# Antibody mutations against a Colwelliaceae DUF3019 protein

A tyrosine on a helical stretch marked the site on this target, a DUF3019 domain-containing protein from Colwelliaceae. Strands and a lysine-bearing loop made up the rest. All structures and binding effects described here came from computer prediction, not laboratory measurement.

Target sequence: MFSKWDIGVVLLTYGFFSTFTVSAQQQPATIMLSTNLSAMPAKCITLTQGRQCFASVTLRWQAPVKGNYCIYQEGKKQALDCWYNQQQNTTTFEFESSKSLQYKLVAYDQDQVIAHALIEVSWVHEASPRKRRWRLF

Starting antibody Fv: VH: EVQLQESGAELVRPGTSVKMSCKAAGYTSPFYVIGWVKQRPGHGLEWIGDIMPEFGKTNYNEKFKGKATLTADTSSSTAYMQLSSLTSEDSALYYCARSSVVVKDNDDYWGQGTLVTVSA VL: DIVMTQSPASLSASVGETVTITCRASENIDSDLTWYQQKQGKSPQLLVYNANKLAEGVPSRFSGSGSGTQFSLKINSLQPEDFGSYYCQHIDRYPLTFGTGTKLEIK

Predicted structure:
């Protein structure tokens, strides 16, 4: 996908060794971690629709390979948190919003979103409607 | 502490190009951007663009697309800005600034500025 | 692009006074506003980030406030070192435009 001069280097050996390169560099024998971003809690409940909802939220993430990863709130330029050369971690923050917000896990070096999480805001009571009704007669 | 050193002043002719540098020294995190800012007397500060040096992603103010080209060399911790097709409107002081990608880190470092004078 | 408009454009005040500078965004930027101070002949310096958080080493006589489209920088008990130019900048989305600037001069 990138047109930067990525040159695949073919290793030329002048040795006539009967070397078999076993391509054993493959799979981590362990289960590769799936890509995931999750929130606990994933819901914030306020008393009345439209009020700010407050919660201490922990986001947990994992990725199939070690790398540099960041979590962003959708629409924000700055990251909530970032990790150097890791494959999983968590971050805890004070959520404050009157509406549901989406978060994304980004593979920083590739500038690629690899997972999403939603923190949903819900309520016990409907917001009181404004008095817009006609007084009938 | 991070310190940014910009290259020295430039006196250049219209229609030429100039390339300036911004070198970081001291401890740095990989999670940062290098931004570039133009200042002319009486015109305040103008954001030109920024670069994420670790993968070379750039963002430009549309006003400066085609004028400014941002690059970086992570092995030397140096970012570059090239200005092309210079006119008298390009005579200004140009700052580089380093800002964290992570909101909680709240650090921001500025170079001393590179003065560019385009002499007709 | 989001247009950032500062008011006033210039302001004269005496040491010991309290001043307020305002910054208006043409669109909602939540709290993604930064304030810079620039003294004559010097680079800009970060004062406030996230609208109301003081940068390291900034005296408590500075305070930022606001969200959405209206923001203020307040300087209590002005000191001689506070004179200079002040700029807001939003970091909500590209381009990261600066405000028009406020020059604070000694009376």
């Amino acid at each position: 996908m990138f047109s930067k001069w990525d040159i695949g280097v073919v290793l030329l050996t002048y040795g006539f060794f009967s070397t078999f390169t076993v391509s054993a560099q493959q799979q981590p024998a362990t289960i590769m971690l799936s890509t995931n971003l999750s929130a606990m809690p994933a819901k914030c409940i306020t008393l009345t629709q439209g009020r700010q909802c407050f919660a201490s939220v922990t986001l947990r993430w994992q990725a199939p390979v070690k790398g540099n990863y960041c979590i962003y709130q959708e629409g924000k330029k700055q990251a909530l948190d970032c990790w150097y050369n890791q494959q999983q971690n968590t971050t805890t923050f004070e959520f404050e919003s009157s509406k549901s917000l989406q978060y994304k896990l980004v593979a920083y070096d590739q500038d690629q979103v690899i997972a999403h999480a939603l923190i949903e805001v819900s309520w016990v009571h409907e917001a009181s409607p404004r008095k817009r009704r006609w007084r009938l007669f | 502490e991070v310190q940014l050193q910009e290259s020295g002043a430039e006196l250049v002719r219209p229609g030429t190009s100039v390339k300036m540098s911004c070198k970081a020294a001291g401890y740095t995190s990989p999670f940062y951007v290098i931004g570039w800012v133009k200042q002319r007397p009486g015109h305040g500060l103008e954001w030109i663009g920024d670069i994420m040096p670790e993968f070379g992603k750039t963002n430009y103010n549309e006003k400066f697309k085609g004028k400014a080209t941002l690059t970086a060399d992570t092995s030397s911790s140096t970012a570059y800005m090239q200005l092309s097709s210079l006119t008298s409107e390009d005579s200004a002081l140009y700052y580089c600034a380093r800002s964290s990608v992570v909101v909680k880190d709240n650090d921001d470092y500025w170079g001393q500025g590179t003065l560019v004078t385009v002499s007709a | 692009d989001i247009v950032m408009t500062q008011s006033p454009a210039s302001l004269s005040a005496s040491v010991g006074e309290t001043v307020t500078i305002t910054c208006r965004a043409s669109e909602n930027i939540d709290s993604d506003l930064t304030w810079y101070q620039q003294k004559q002949g010097k680079s800009p310096q970060l004062l406030v980030y996230n609208a109301n958080k003081l940068a390291e080493g900034v005296p408590s006589r500075f305070s930022g406030s606001g969200s959405g489209t209206q923001f203020s920088l307040k300087i209590n008990s002005l000191q001689p070192e506070d004179f200079g130019s002040y700029y807001c900048q939003h970091i909500d989305r590209y381009p990261l435009t600066f405000g028009t600037g406020t020059k604070l001069e000694i009376k």

Residues are numbered sequentially along each chain. Those labelled heavy or light belong to the antibody, and the others to the target. Each candidate was made from, and compared with, the baseline: the best design up to that point.

1. Light Asp30Gly/Asn50Trp replaced an aspartate salt-bridged to Lys76 and an asparagine that grazed Gln78. Predicted binding was preserved, and the baseline stood. The glycine made no lasting contact, while the tryptophan lay against Lys76, so new packing may have offset the lost charge pair.

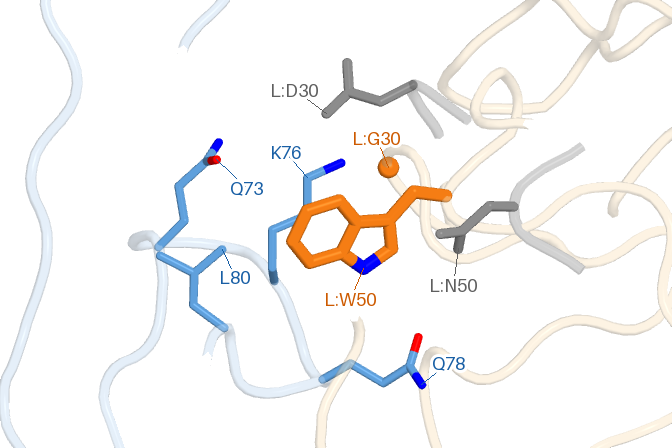
Light Asp30Gly/Asn50Trp near target Lys76 and Gln78, with old side chains gray, new ones orange and target residues blue. Only one of the repeated predictions is pictured each time, with dashes for its possible hydrogen bonds; a bond that most other predictions lack is treated as absent in the text.

2. Heavy Ser100His/Val102Met changed a serine with a backbone hydrogen bond to Gln78 and a valine resting on Asp81 and Cys82. The pair was expected to weaken binding and was dropped. The histidine only brushed Gln78, although the methionine kept the valine's contacts and gained a backbone bond to Gln78. Larger side chains may have fitted this loop poorly.

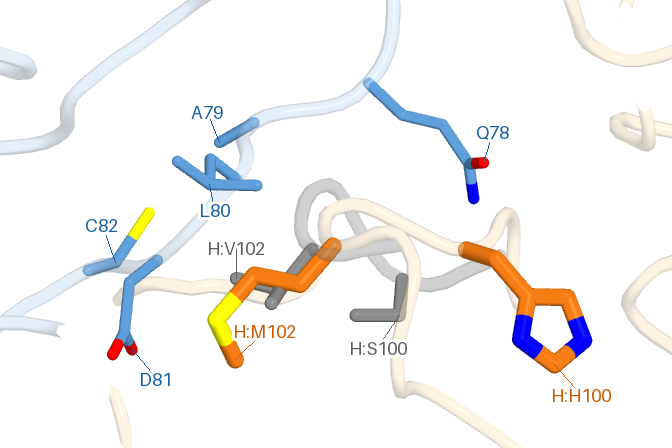
Heavy Ser100His/Val102Met beside target Gln78, Asp81 and Cys82.

3. Heavy Met52Leu altered a residue packed against Tyr108. Predicted affinity went up, and this became the baseline. Leucine kept that packing, and heavy Pro30 gained a backbone hydrogen bond to Tyr108. The shorter, branched side chain may have let the neighbouring loop settle closer.

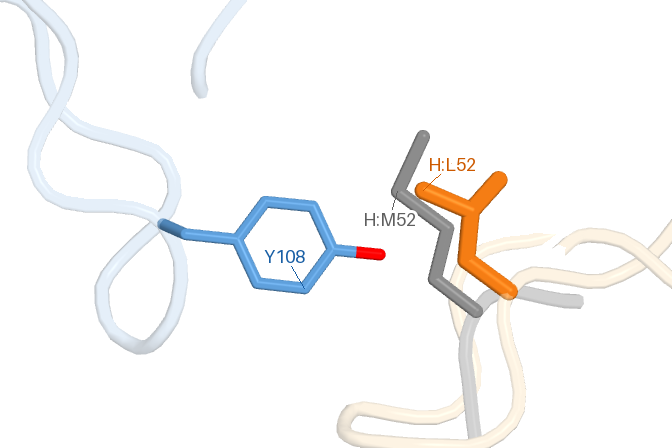
Heavy Met52Leu beside target Tyr108.

4. Heavy Pro30Thr/light Ile91Val replaced that proline, which also rested on Tyr84, and an isoleucine packed on Gln78. The modelled grip loosened, so neither was kept. Threonine still met Tyr84 but lost the Tyr108 bond, and valine only skimmed Lys77 and Gln78. A new backbone bond between light Asp92 and Lys77 apparently did not compensate.

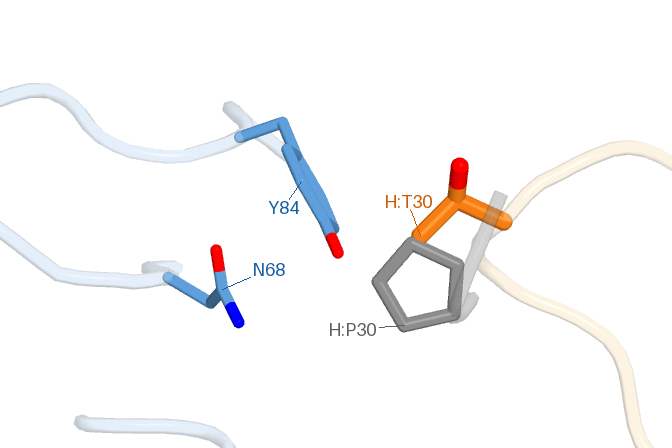
Heavy Pro30Thr near target Asn68 and Tyr84.

5. Heavy Leu52Arg/light Asp92Leu changed the leucine on Tyr108 and an aspartate in faint contact with Gly75, Lys76 and Lys77. This candidate was predicted to be the stronger binder and became the baseline. Arginine packed on Tyr108, hydrogen-bonded to it, backbone included, and formed a salt bridge with Asp111. Light Leu92 lay against Lys76 and bonded backbone to backbone with Lys77, while heavy Val103 gained Leu80. Arginine's long stem and charged tip plausibly suited an aromatic ring near an acid, though either mutation could have contributed.

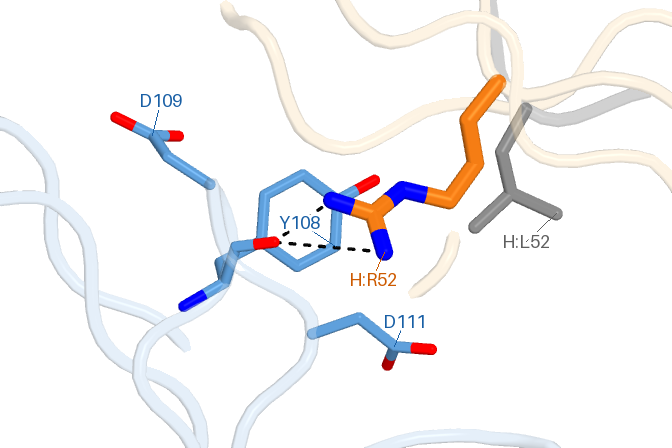
Heavy Leu52Arg with target Tyr108, Asp109 and Asp111.

6. Heavy Arg52Phe/Phe55Trp replaced that arginine and a phenylalanine resting on Asp109. Computed binding was impaired, and the baseline stayed. The pose shifted: heavy Phe52 hardly reached Lys77 or Tyr108, although heavy Trp55 covered Tyr108, Asp109 and Asp111. Packing on Asp111, Leu80 and Lys76 was lost elsewhere, and heavy Glu54 came near the like-charged Asp109. Aromatic bulk seemed a poor substitute for the arginine's polar bonds.

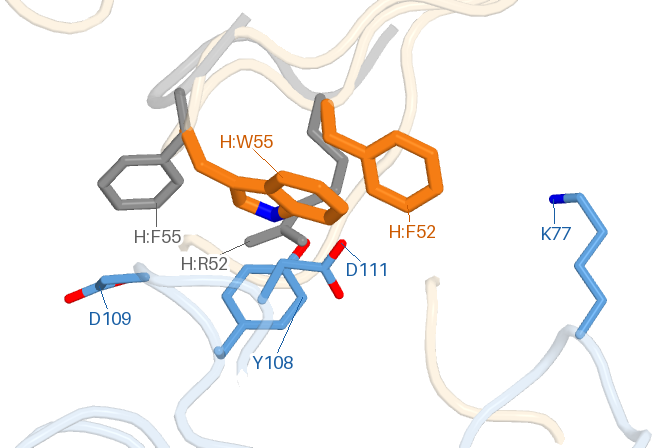
Heavy Arg52Phe/Phe55Trp among target Lys77, Tyr108, Asp109 and Asp111.

7. Heavy Lys57Asn/light Arg93His changed a lysine that packed and formed a salt bridge with Asp111, and an arginine at the fringe of Gly75 and Lys77. The pair was expected to leave binding as it was, and was not adopted. Asparagine only grazed Asp111, and histidine stayed peripheral. The lysine's bridge may have been dispensable because heavy Arg52 also paired with Asp111.

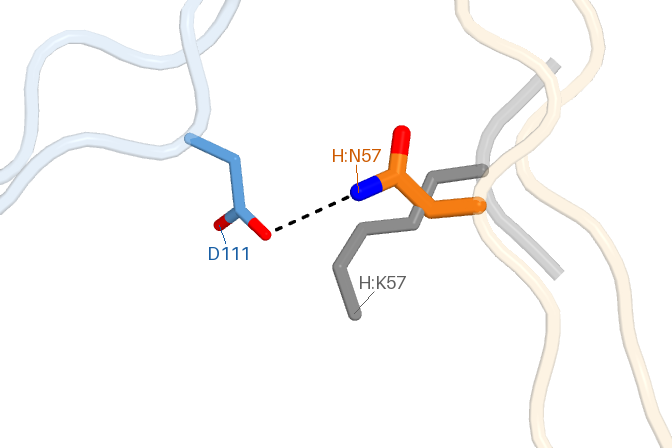
Heavy Lys57Asn beside target Asp111.

8. Heavy Phe55Leu/light Ser31Lys replaced the phenylalanine on Asp109 and a serine with no persistent contact. Predicted affinity rose, making this the baseline. Leucine lightly touched Asp109 and Asp111, lysine just reached Glu96, and light Asp30 gained packing on Lys76. Less bulk beside the acids or attraction to Glu96 may have helped, but such faint contacts did not clearly explain the gain.

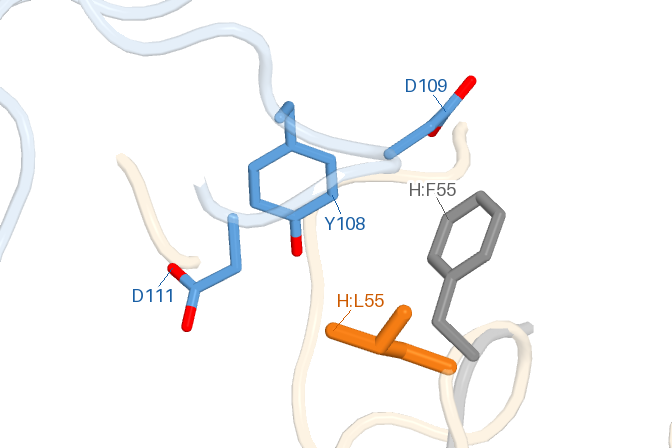
Heavy Phe55Leu near target Tyr108, Asp109 and Asp111.

9. Heavy Asp50Leu/Arg52Met changed an aspartate that brushed Lys77 and the arginine bonded to Tyr108 and Asp111. The modelled grip loosened greatly, and both were discarded. The antibody took a different pose, with the leucine out of contact and the methionine on Cys82. Losing both charges probably unsettled the interface; methionine alone was not clearly responsible, having packed on Tyr108 in the starting design.

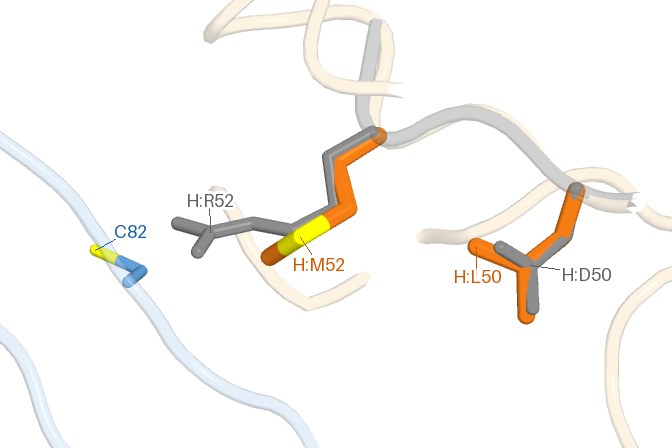
Heavy Asp50Leu/Arg52Met with target Cys82, the old binder laid onto the new pose.

10. Heavy Val103Pro replaced a valine that packed on Gln78 and Leu80 and bonded to the backbone of Ala79. The candidate was predicted to be neither stronger nor weaker, so valine stayed. Proline, which lacks a backbone NH, kept only the Gln78 packing, and heavy Ser100 lost its bond to Gln78. A stiffer loop may have offset these losses, which the contacts alone did not explain.

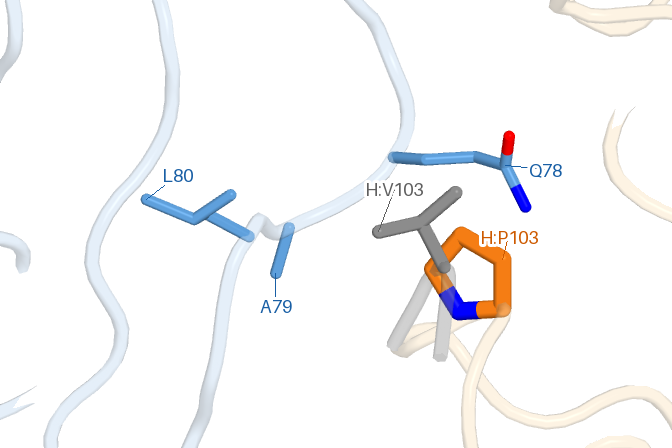
Heavy Val103Pro beside target Gln78, Ala79 and Leu80.

11. Heavy Phe31Val removed a ring nestled among Asn68, Cys70, Cys82, Trp83, Tyr84 and Tyr108. Predicted binding was severely impaired, and the baseline held. Valine reached only Tyr84 and Tyr108, and the bond from heavy Ser100 to Gln78 disappeared. The small side chain probably left a largely nonpolar pocket unfilled.

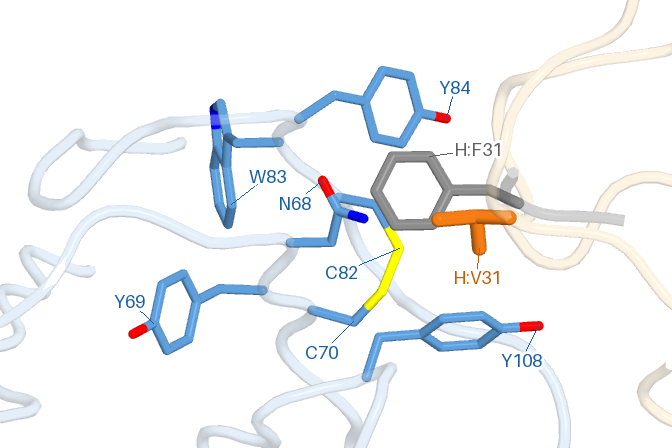
Heavy Phe31Val among target Asn68, Cys70, Cys82, Trp83, Tyr84 and Tyr108.

12. Heavy Lys104His/light Leu92Asp changed a lysine salt-bridged to Asp81 and the leucine that lay on Lys76 and bonded to Lys77. The pair was expected to weaken binding and was set aside. Histidine made only a hydrogen bond to Asp81. Aspartate kept the Lys77 backbone bond and paired with Lys76, but light Asp30 and Asp32 lost their packing there. The weaker Asp81 contact, crowding of acids around Lys76, or both may have been responsible.

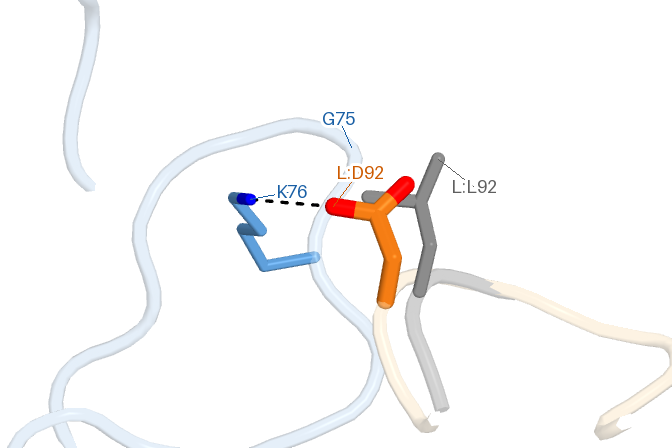
Light Leu92Asp near target Gly75 and Lys76.

13. Heavy Phe31Tyr/light Arg93Leu added a hydroxyl to the pocket-filling ring and replaced an arginine that grazed Lys77. Predicted affinity went down, and neither was retained. Tyrosine hydrogen-bonded to the backbones of Tyr69 and Trp83 but lost Tyr84, while leucine remained peripheral. Burying the hydroxyl may have cost more than its bonds returned, although the leucine's share was not isolated.

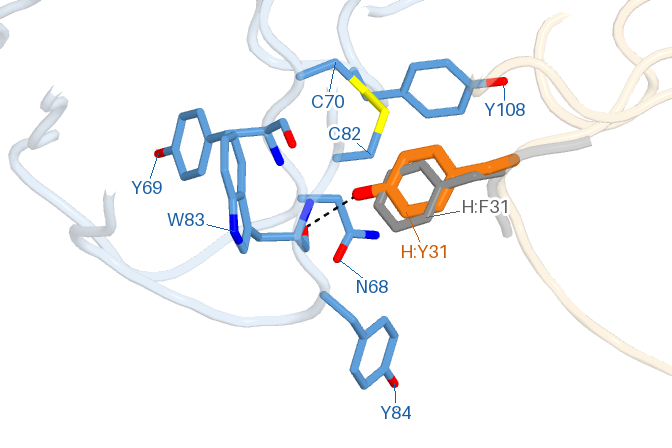
Heavy Phe31Tyr among target Tyr69, Trp83, Tyr84 and Tyr108.

14. Light Ile91Thr replaced the isoleucine packed on Gln78. The modelled grip neither tightened nor loosened, and isoleucine stayed. Threonine hydrogen-bonded to Gln78 while heavy Ser100 lost its own bond there, suggesting a roughly even exchange.

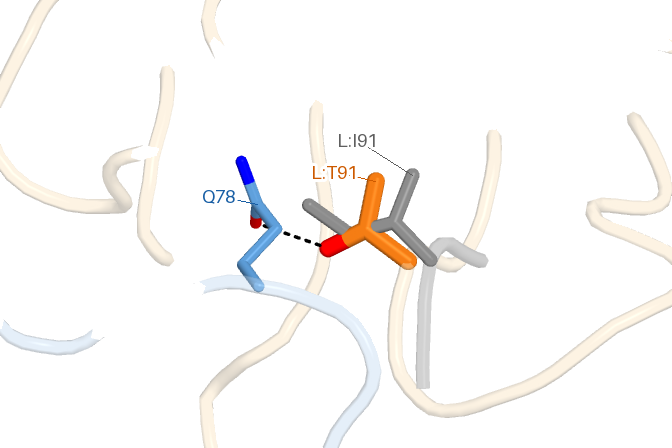
Light Ile91Thr beside target Gln78.

The best design was candidate 8, carrying heavy Met52Arg/Phe55Leu and light Ser31Lys/Asp92Leu. It was predicted to bind far better than the start, with a confidently modelled interface.

Final sequence: VH: EVQLQESGAELVRPGTSVKMSCKAAGYTSPFYVIGWVKQRPGHGLEWIGDIRPELGKTNYNEKFKGKATLTADTSSSTAYMQLSSLTSEDSALYYCARSSVVVKDNDDYWGQGTLVTVSA VL: DIVMTQSPASLSASVGETVTITCRASENIDKDLTWYQQKQGKSPQLLVYNANKLAEGVPSRFSGSGSGTQFSLKINSLQPEDFGSYYCQHILRYPLTFGTGTKLEIK

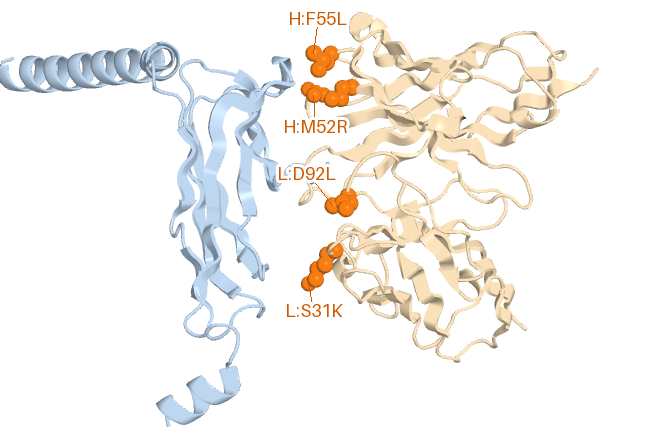
The final complex, with the target pale blue, the antibody pale orange and side chains that differ from the start as orange spheres.

The predictions favored phenylalanine at heavy 31, filling the pocket between Cys70, Cys82, Trp83 and Tyr108, and arginine at heavy 52, linking Tyr108 to Asp111. The best model also used heavy Pro30 against Tyr84 and Tyr108, compact side chains at heavy 100–103 along Gln78–Cys82, and heavy Lys104 opposite Asp81. Around Lys76 and Lys77, it combined the acids at light 30 and 32 with nonpolar packing from light Leu92, Tyr94 and Leu96. Heavy 57 and 103 and light 91 each tolerated a substitution.

The clearest thing to avoid was a small side chain at heavy 31, along with stripping the charges from heavy 50 and 52 together. With less certainty, since they came from paired mutations, the predictions also disfavored tyrosine at heavy 31, aromatic bulk at heavy 52 and 55, larger residues at heavy 100 and 102, and another acid beside Lys76.